A phenylalanine on the last strand of the target, an archaeal DUF424 family protein, lay where both helices of a 63-residue minibinder met its surface. Around it spread a largely hydrophobic patch, bordered by polar side chains and exposed backbone.

Target sequence: MFIRLASGVKNRSTNLCTSSDLMIMTKIHTSGSETILAACDSELLGKTLEEGDICISVNSTFFGETEVTEDEFRGMLACATSANIVGEKAVNIAIELNCIHPDAVMRILGVPYAMFFNMG

Starting binder sequence: VNPSGLSREELERNLREINQDFDIYERFLKRKLSGGERDYYLSKMRRGRRRRTRLFEDLIAQQ

Predicted complex (target, then binder):
Amino acid sequence: MFIRLASGVKNRSTNLCTSSDLMIMTKIHTSGSETILAACDSELLGKTLEEGDICISVNSTFFGETEVTEDEFRGMLACATSANIVGEKAVNIAIELNCIHPDAVMRILGVPYAMFFNMG
Amino acid sequence: VNPSGLSREELERNLREINQDFDIYERFLKRKLSGGERDYYLSKMRRGRRRRTRLFEDLIAQQ
């Protein structure tokens, strides 16, 4: 028999100085002449992003095979004909390279998500 | 010859999820963009969706 609920929700403090040394997970899917670059911030691999009736899974079978540096990722983006990109670090790099317009960035729980197609 | 390294089940899951993700992203773009810019982006997205679907369907058929 419950009488009172006096407990507050646990407060979690987030360190503002958390390092941004996370790498980018990548996978290149190929069949014939078609390729897809799938990439996410390494910390997101394996997570499911749910908000309302929107659900996007960052599955390792699609987004992650090889962890690369930011500079390596820039090189991969420059050669990519299509890509799915998830996460603050990966999406910001794609915006810097003009692969993605900022207005085409969708956010789920604050996590940015975008696709691009650089094919005729 | 397809060197995908993924099982049929993994390829089928990728195909399902990529289609679901396109539906979600397309709805977002329809809401966010307008006019000729919207038409341009949606046209590229739909062509890209068909090519990616074909990629995974081809890989599955080779299993």

All structures and effects described here are computational predictions, and none was tested by experiment. In the starting complex, that phenylalanine, target Phe117, touched binder Phe22 from the first helix and Met45 and Arg52 from the second. Each variant was made by mutating the parent sequence, meaning the best binder design up to that point.

## Variant 1: positions 4 and 29

In p.Ser4Asn/p.Leu29Ile, the mutations replaced a loop serine that grazed target Lys27 and a first-helix leucine that rested on target Ala104. Predicted affinity was higher, and this variant became the parent sequence. Binder Asn4 formed a backbone hydrogen bond to Lys27, while Ile29 kept the Ala104 contact. Elsewhere, binder Leu6 reached target Thr61 and hydrogen bonds to the backbone of target Met115 and Gly120 were lost. A better seated N-terminal loop may have helped, but neither mutation was tested alone.

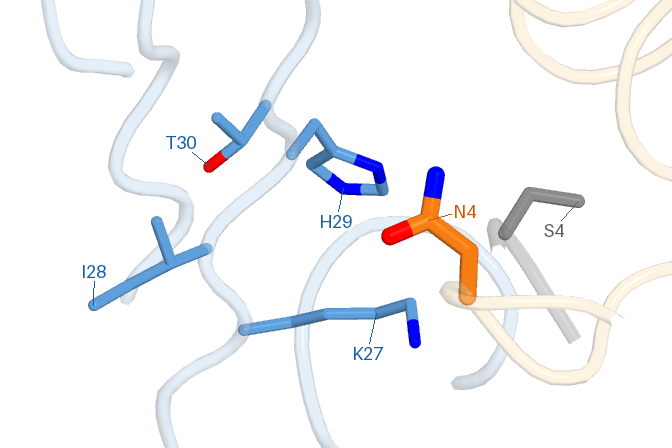
The p.Ser4Asn mutation, with the old side chain in gray, the new one in orange and target Lys27 through Thr30 in blue. The close-ups each come from a single predicted structure, whose polar contacts are dashed; the text counts only contacts that most of the models share.

## Variant 2: positions 25 and 56

Two aromatic residues changed in p.Tyr25Phe/p.Phe56Val. Binder Tyr25 had hydrogen-bonded to the backbone of target Ala104 amid Met106, Tyr113, Ala114 and Met115, while binder Phe56 lay against target His29, Ile36 and Phe62. The variant had much lower predicted affinity and was discarded. Phe25 preserved the packing but lacked the hydroxyl for the hydrogen bond, Val56 made no lasting contact, and the binder's N-terminal loop lost its hold. Either the missing hydroxyl or the missing ring could have been responsible.

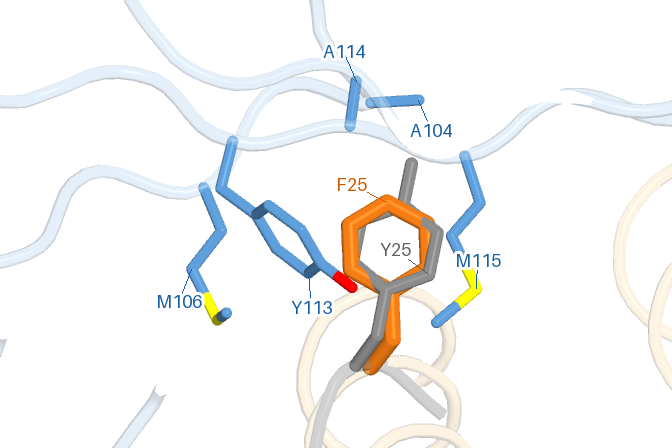
The p.Tyr25Phe mutation beside target Ala104, Met106, Tyr113 and Met115.

## Variant 3: positions 14 and 33

The pair p.Asn14Lys/p.Leu33Met altered a first-helix asparagine, hydrogen-bonded to both the side chain and backbone of target Thr61, and a leucine in the connecting loop that touched target Asp103. Predicted affinity fell sharply, so the parent sequence stayed. Binder Lys14 bonded to target Asn59 and Thr61 but missed the Thr61 backbone, and Met33 shifted to target His101. Lysine probably could not reproduce the close fit of a short amide, which both donates and accepts hydrogen bonds.

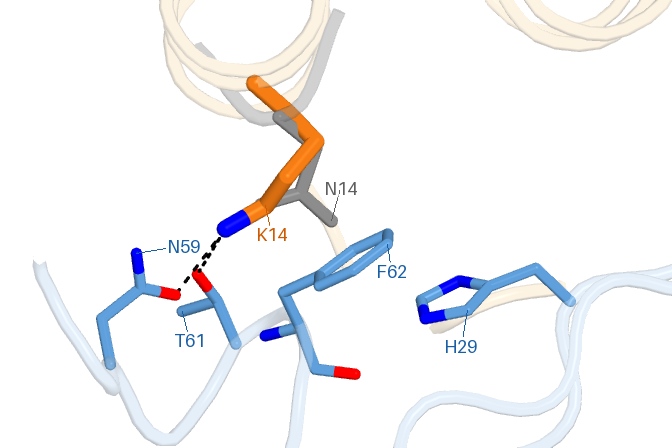
The p.Asn14Lys mutation with target Asn59, Thr61 and Phe62.

## Variant 4: positions 32 and 52

Before p.Lys32Arg/p.Arg52Lys, binder Lys32 only brushed target Asp103. Binder Arg52 lay across target Ile36 and Phe117, hydrogen-bonding to Ser82, Asn84 and the Ala83 backbone. Predicted affinity was lower, and neither mutation was kept. Yet Arg32 gained a salt bridge and a hydrogen bond with Asp103, and Lys52 retained the arginine's partners. Apart from binder Ile24 leaving target Ile56, the contacts offered little explanation.

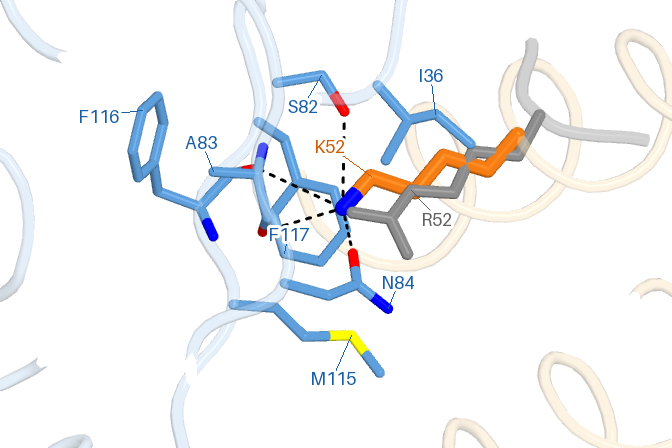
The p.Arg52Lys mutation among target Ile36, Ser82, Ala83, Asn84 and Phe117.

## Variant 5: positions 28 and 33

The mutations p.Phe28Ile/p.Leu33Phe replaced a first-helix ring that covered target Ala104, Val105 and Met106, along with the loop leucine beside target Asp103. A large drop in predicted affinity ruled the variant out. Binder Ile28 reached only Met106, whereas Phe33 still touched Asp103, and binder Tyr25 lost contact with target Tyr113. The smaller, branched isoleucine probably left part of this hydrophobic surface uncovered.

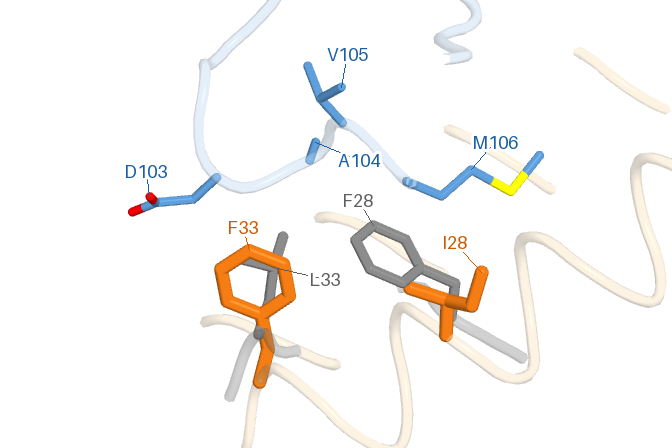
The p.Phe28Ile/p.Leu33Phe mutations against target Asp103 through Met106.

## Variant 6: positions 25 and 52

With p.Tyr25Trp/p.Arg52Glu, the tyrosine bonded to target Ala104 was enlarged, and the charge facing target Ser82 and Asn84 was reversed. Predicted affinity was essentially unchanged, and the parent sequence was retained. Binder Trp25 still bonded to the Ala104 backbone, as its indole NH allows. Glu52 lost the bond to target Ala83 but kept those to Ser82 and Asn84. Hydrogen bonding thus seemed more important than charge at position 52, although the two mutations could have offset each other.

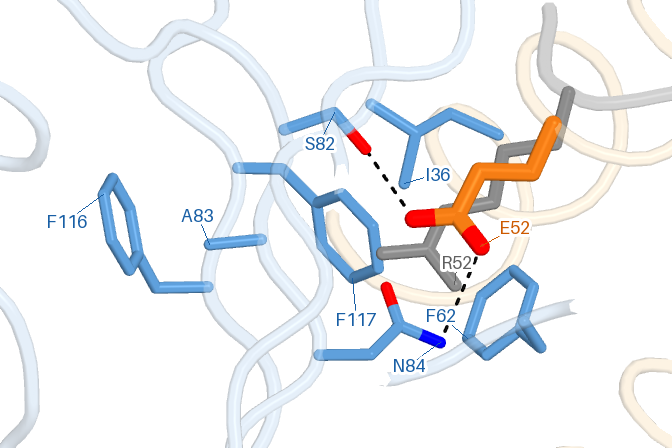
The p.Arg52Glu mutation near target Ile36, Ser82, Asn84 and Phe117.

## Variant 7: positions 33 and 59

Two leucines became polar in p.Leu33Arg/p.Leu59His: one had touched target Asp103, and the other, late in the second helix, target Ser31. The variant was set aside with lower predicted affinity. Binder Arg33 found no stable partner despite the nearby aspartate, and His59 exchanged the Ser31 contact for a hydrogen bond to the backbone of target Thr30. That bond may not have repaid the packing lost at either site.

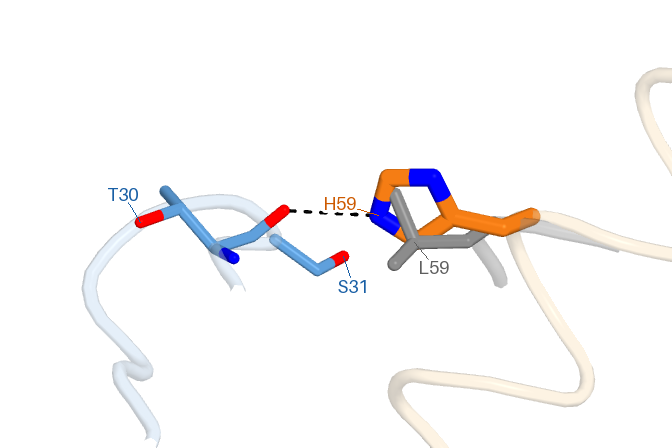
The p.Leu59His mutation next to target Thr30 and Ser31.

## Variant 8: positions 21 and 45

In p.Asp21Glu/p.Met45Ala, a first-helix aspartate against target Ile56 was lengthened and a second-helix methionine on target Phe117 was shortened. Predicted affinity declined, leaving the parent sequence in place. Binder Glu21 kept Ile56 and added a hydrogen bond to target Tyr113, while Ala45 scarcely reached Phe117. The cost could have come from pushing a carboxylate farther into hydrophobic surroundings or from trimming the methionine; this pair could not separate the two.

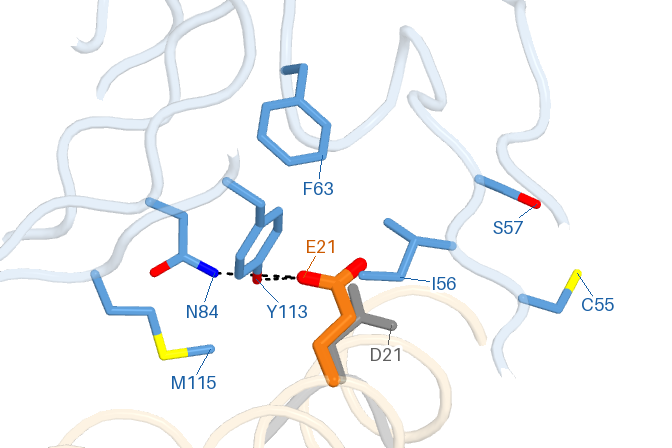
The p.Asp21Glu mutation with target Ile56, Tyr113 and Met115.

## Variant 9: positions 18 and 48

The pair p.Ile18Met/p.Gly48Trp changed an isoleucine resting on target Phe62 and a second-helix glycine at the fringe of target Phe117. Predicted affinity hardly moved, and the variant was not adopted. Binder Trp48 spread over target Thr81, Ser82, Phe117 and Met119, but Met18 left Phe62 and binder Arg52 lost its Phe117 contact. The gains and losses may have cancelled.

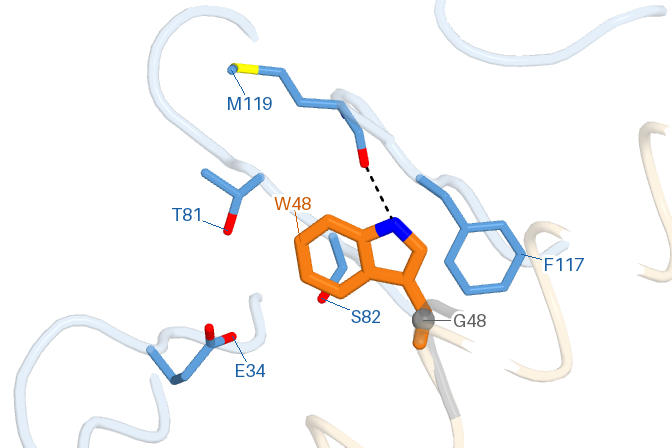
The p.Gly48Trp mutation beside target Thr81, Ser82, Phe117 and Met119.

## Variant 10: positions 41 and 62

Both mutations of p.Tyr41Arg/p.Gln62Tyr lay in the second helix, where Tyr41 touched target Ala104 and Gln62 skimmed target Ser31. With predicted affinity about the same, the parent sequence stood. Binder Arg41 made only glancing contact with target His101 and Ala104, and Tyr62 made none that persisted. Both positions appeared to be peripheral.

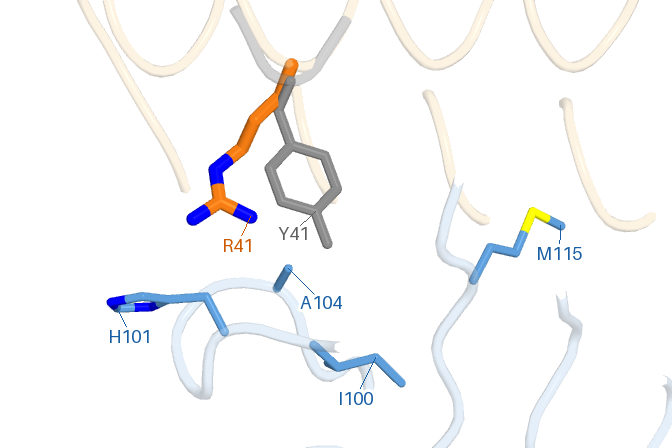
The p.Tyr41Arg mutation near target His101 and Ala104.

## Variant 11: positions 22 and 52

In p.Phe22Ile/p.Arg52Lys, the ring on target Met115 and Phe117 was removed, and lysine again replaced the arginine bonded to target Ser82, Ala83 and Asn84. Predicted affinity was similar, and the mutations were not carried forward. Binder Ile22 held only Met115, while Lys52 preserved the hydrogen bonds. Lysine therefore seemed tolerable here, making it hard to blame that mutation alone for variant 4.

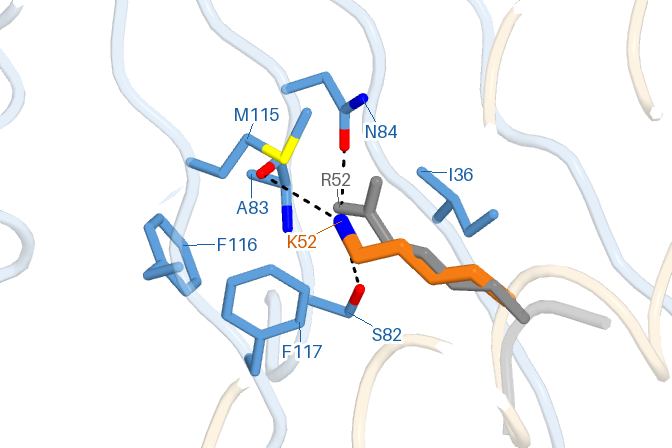
The p.Arg52Lys mutation facing target Ser82, Ala83, Asn84 and Phe117.

## Variant 12: positions 44 and 51

Two positive charges left the second helix in p.Lys44Glu/p.Arg51Ile. Lys44 had hovered by target Phe117, Asn118 and Met119, and Arg51 had formed a salt bridge with target Glu34. Predicted affinity was lower, so the variant was dropped. Binder Glu44 leaned on Phe117, and Ile51 touched Glu34 without being able to pair with its charge. The lost salt bridge was a plausible cause, though the charge reversal may have contributed.

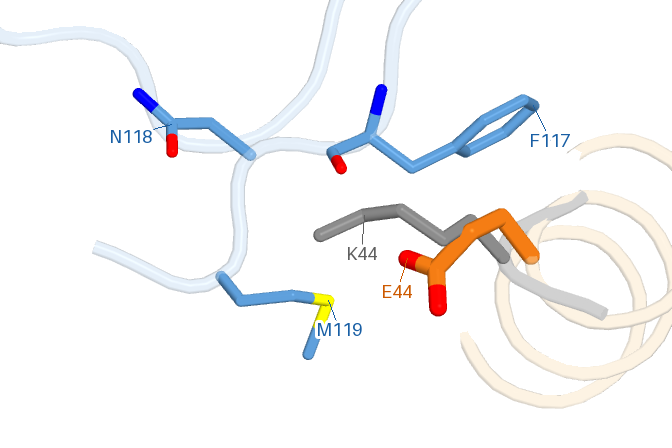
The p.Lys44Glu mutation alongside target Phe117, Asn118 and Met119.

## Variant 13: positions 22 and 45

The mutations p.Phe22His/p.Met45Ala altered two neighbors of target Phe117, of which Phe22 also touched target Met115. Predicted affinity rose, and the variant became the new parent sequence. Binder His22 kept both contacts, and Ala45 and Lys44 both lay against Phe117. Since p.Met45Ala had accompanied a decline in variant 8, its effect either depended on context or was outweighed by its partner mutation. Histidine offers a flat ring with more polarity, but the nearly unchanged contacts did not explain the gain.

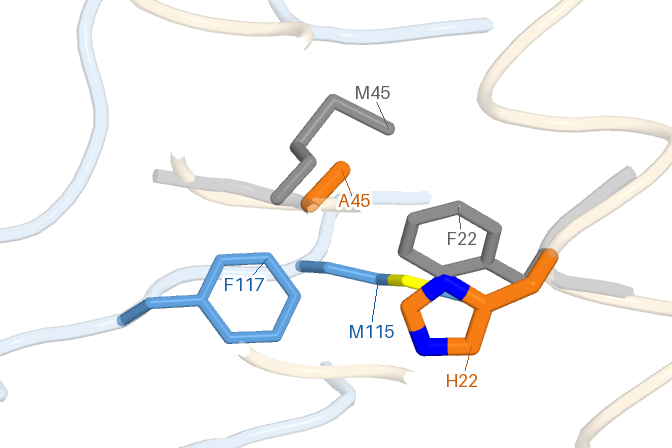
The p.Phe22His/p.Met45Ala mutations with target Met115 and Phe117.

## Variant 14: positions 32 and 33

The pair p.Lys32Arg/p.Leu33Phe changed adjacent residues facing target Asp103, which the leucine touched and the lysine barely reached. No appreciable change in predicted affinity followed, and the parent sequence remained. Binder Arg32 formed a salt bridge with Asp103, and Phe33 extended to target Ala104 as binder Ile29 lost that contact. The salt bridge may have been too exposed to add much. Tolerance of Phe33 here pointed to p.Phe28Ile as the likelier problem in variant 5.

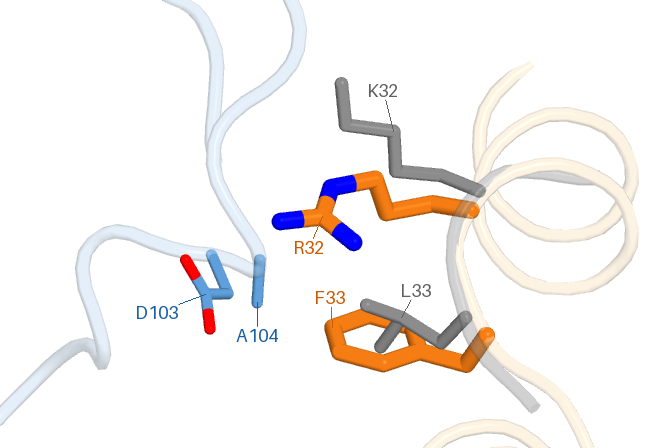
The p.Lys32Arg/p.Leu33Phe mutations beside target Asp103 and Ala104.

## Variant 15: positions 4 and 33

In p.Asn4Ser/p.Leu33Met, serine returned in place of an asparagine that by now hydrogen-bonded to target Lys27 and Thr30, and methionine replaced the leucine on target Asp103. Predicted affinity stayed about level, and neither mutation was retained. Binder Ser4 and Met33 only grazed Lys27 and Asp103, respectively. The Asn4 bonds thus looked dispensable, leaving the cause of the gain in variant 1 uncertain, while p.Asn14Lys became the stronger suspect in variant 3.

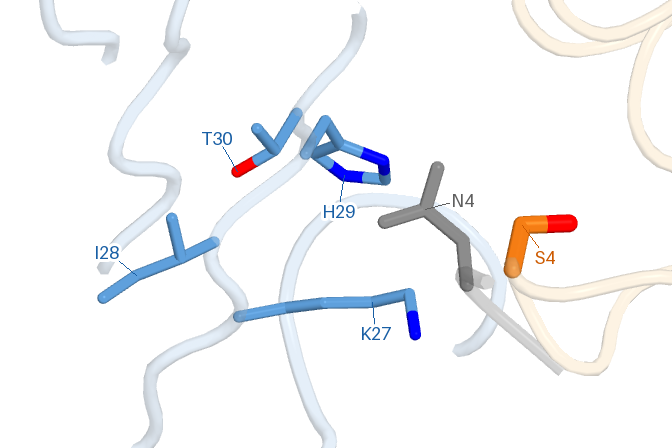
The p.Asn4Ser mutation near target Lys27 through Thr30.

## Variant 16: positions 51 and 52

Consecutive arginines were replaced in p.Arg51His/p.Arg52Asn. Arg51 had paired with target Glu34 and touched Met119, while Arg52 stretched over target Ile36 and Phe117 to the strand bearing Ser82 and Asn84. Predicted affinity was far lower, and the variant was rejected. The binder could not be placed reliably on the target, so its new contacts were unknown. The shorter side chains may have been unable to span the distance to their polar partners.

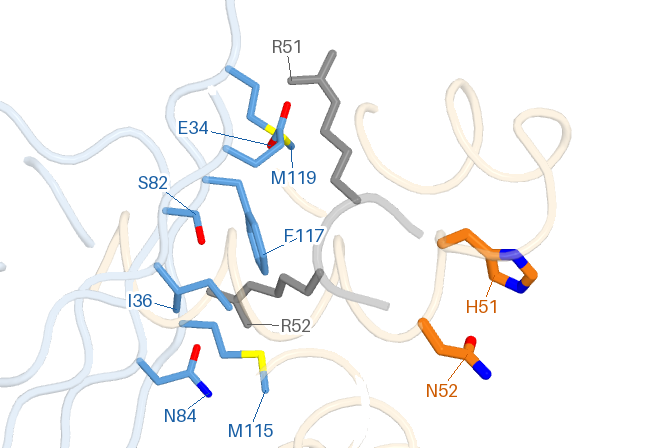
The p.Arg51His/p.Arg52Asn mutations overlaid on the parent's pose, with target Glu34, Ile36, Ser82, Asn84 and Phe117.

## Variant 17: positions 4 and 52

The pair p.Asn4Ser/p.Arg52Phe removed the asparagine bonded to target Lys27 and Thr30 and the arginine bonded to target Ser82, Ala83 and Asn84. The result was lower predicted affinity, and the parent sequence was kept. Binder Ser4 barely met Lys27, and Phe52 lay on target Ile36 and Asn84 without hydrogen bonds. Because Ser4 had been tolerated in variant 15, the nonpolar ring at position 52 was the more probable cause.

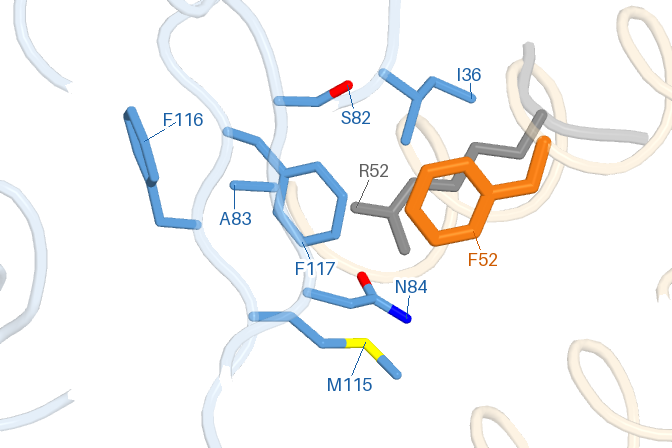
The p.Arg52Phe mutation with target Ile36, Ser82, Ala83, Asn84 and Phe117.

## The resulting design

The best design was variant 13, carrying p.Ser4Asn/p.Phe22His/p.Leu29Ile/p.Met45Ala. It had higher predicted affinity than the starting binder and a confidently modelled interface.

Final binder sequence: VNPNGLSREELERNLREINQDHDIYERFIKRKLSGGERDYYLSKARRGRRRRTRLFEDLIAQQ

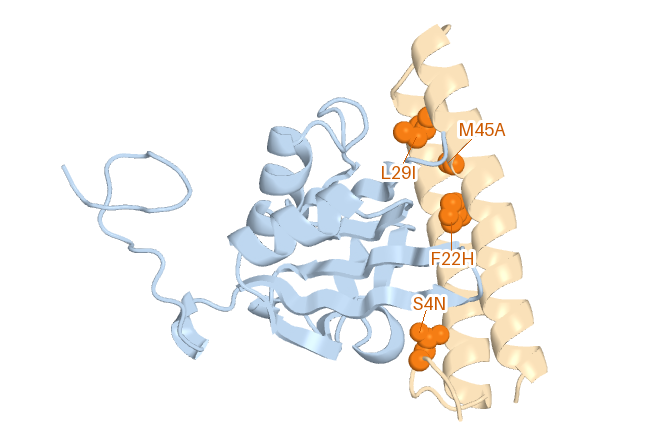
The whole final complex, with the target in pale blue, the binder in pale orange and the side chains that differ from the start as orange spheres.

On the binder's first helix, the predictions favored a short amide at position 14 for target Thr61, an aromatic hydrogen-bond donor at 25 for the target Ala104 backbone, and a broad ring at 28 over target Ala104 to Met106. On the second helix, they favored arginine at 51 opposite target Glu34, a polar side chain at 52 long enough to reach target Ser82 and Asn84, and phenylalanine at 56 against target His29, Ile36 and Phe62. Around target Phe117, binder His22 with Ala45 was the preferred combination. All of these preferences were inferred from paired mutations.

The changes to avoid, by the same predictions, were shrinking the rings at binder positions 28 and 56, placing lysine at 14, removing hydrogen-bonding groups at 25 or 52, and shortening both arginines together. Extra bulk at 48 or 62 and a salt bridge to target Asp103 brought no evident gain in predicted affinity.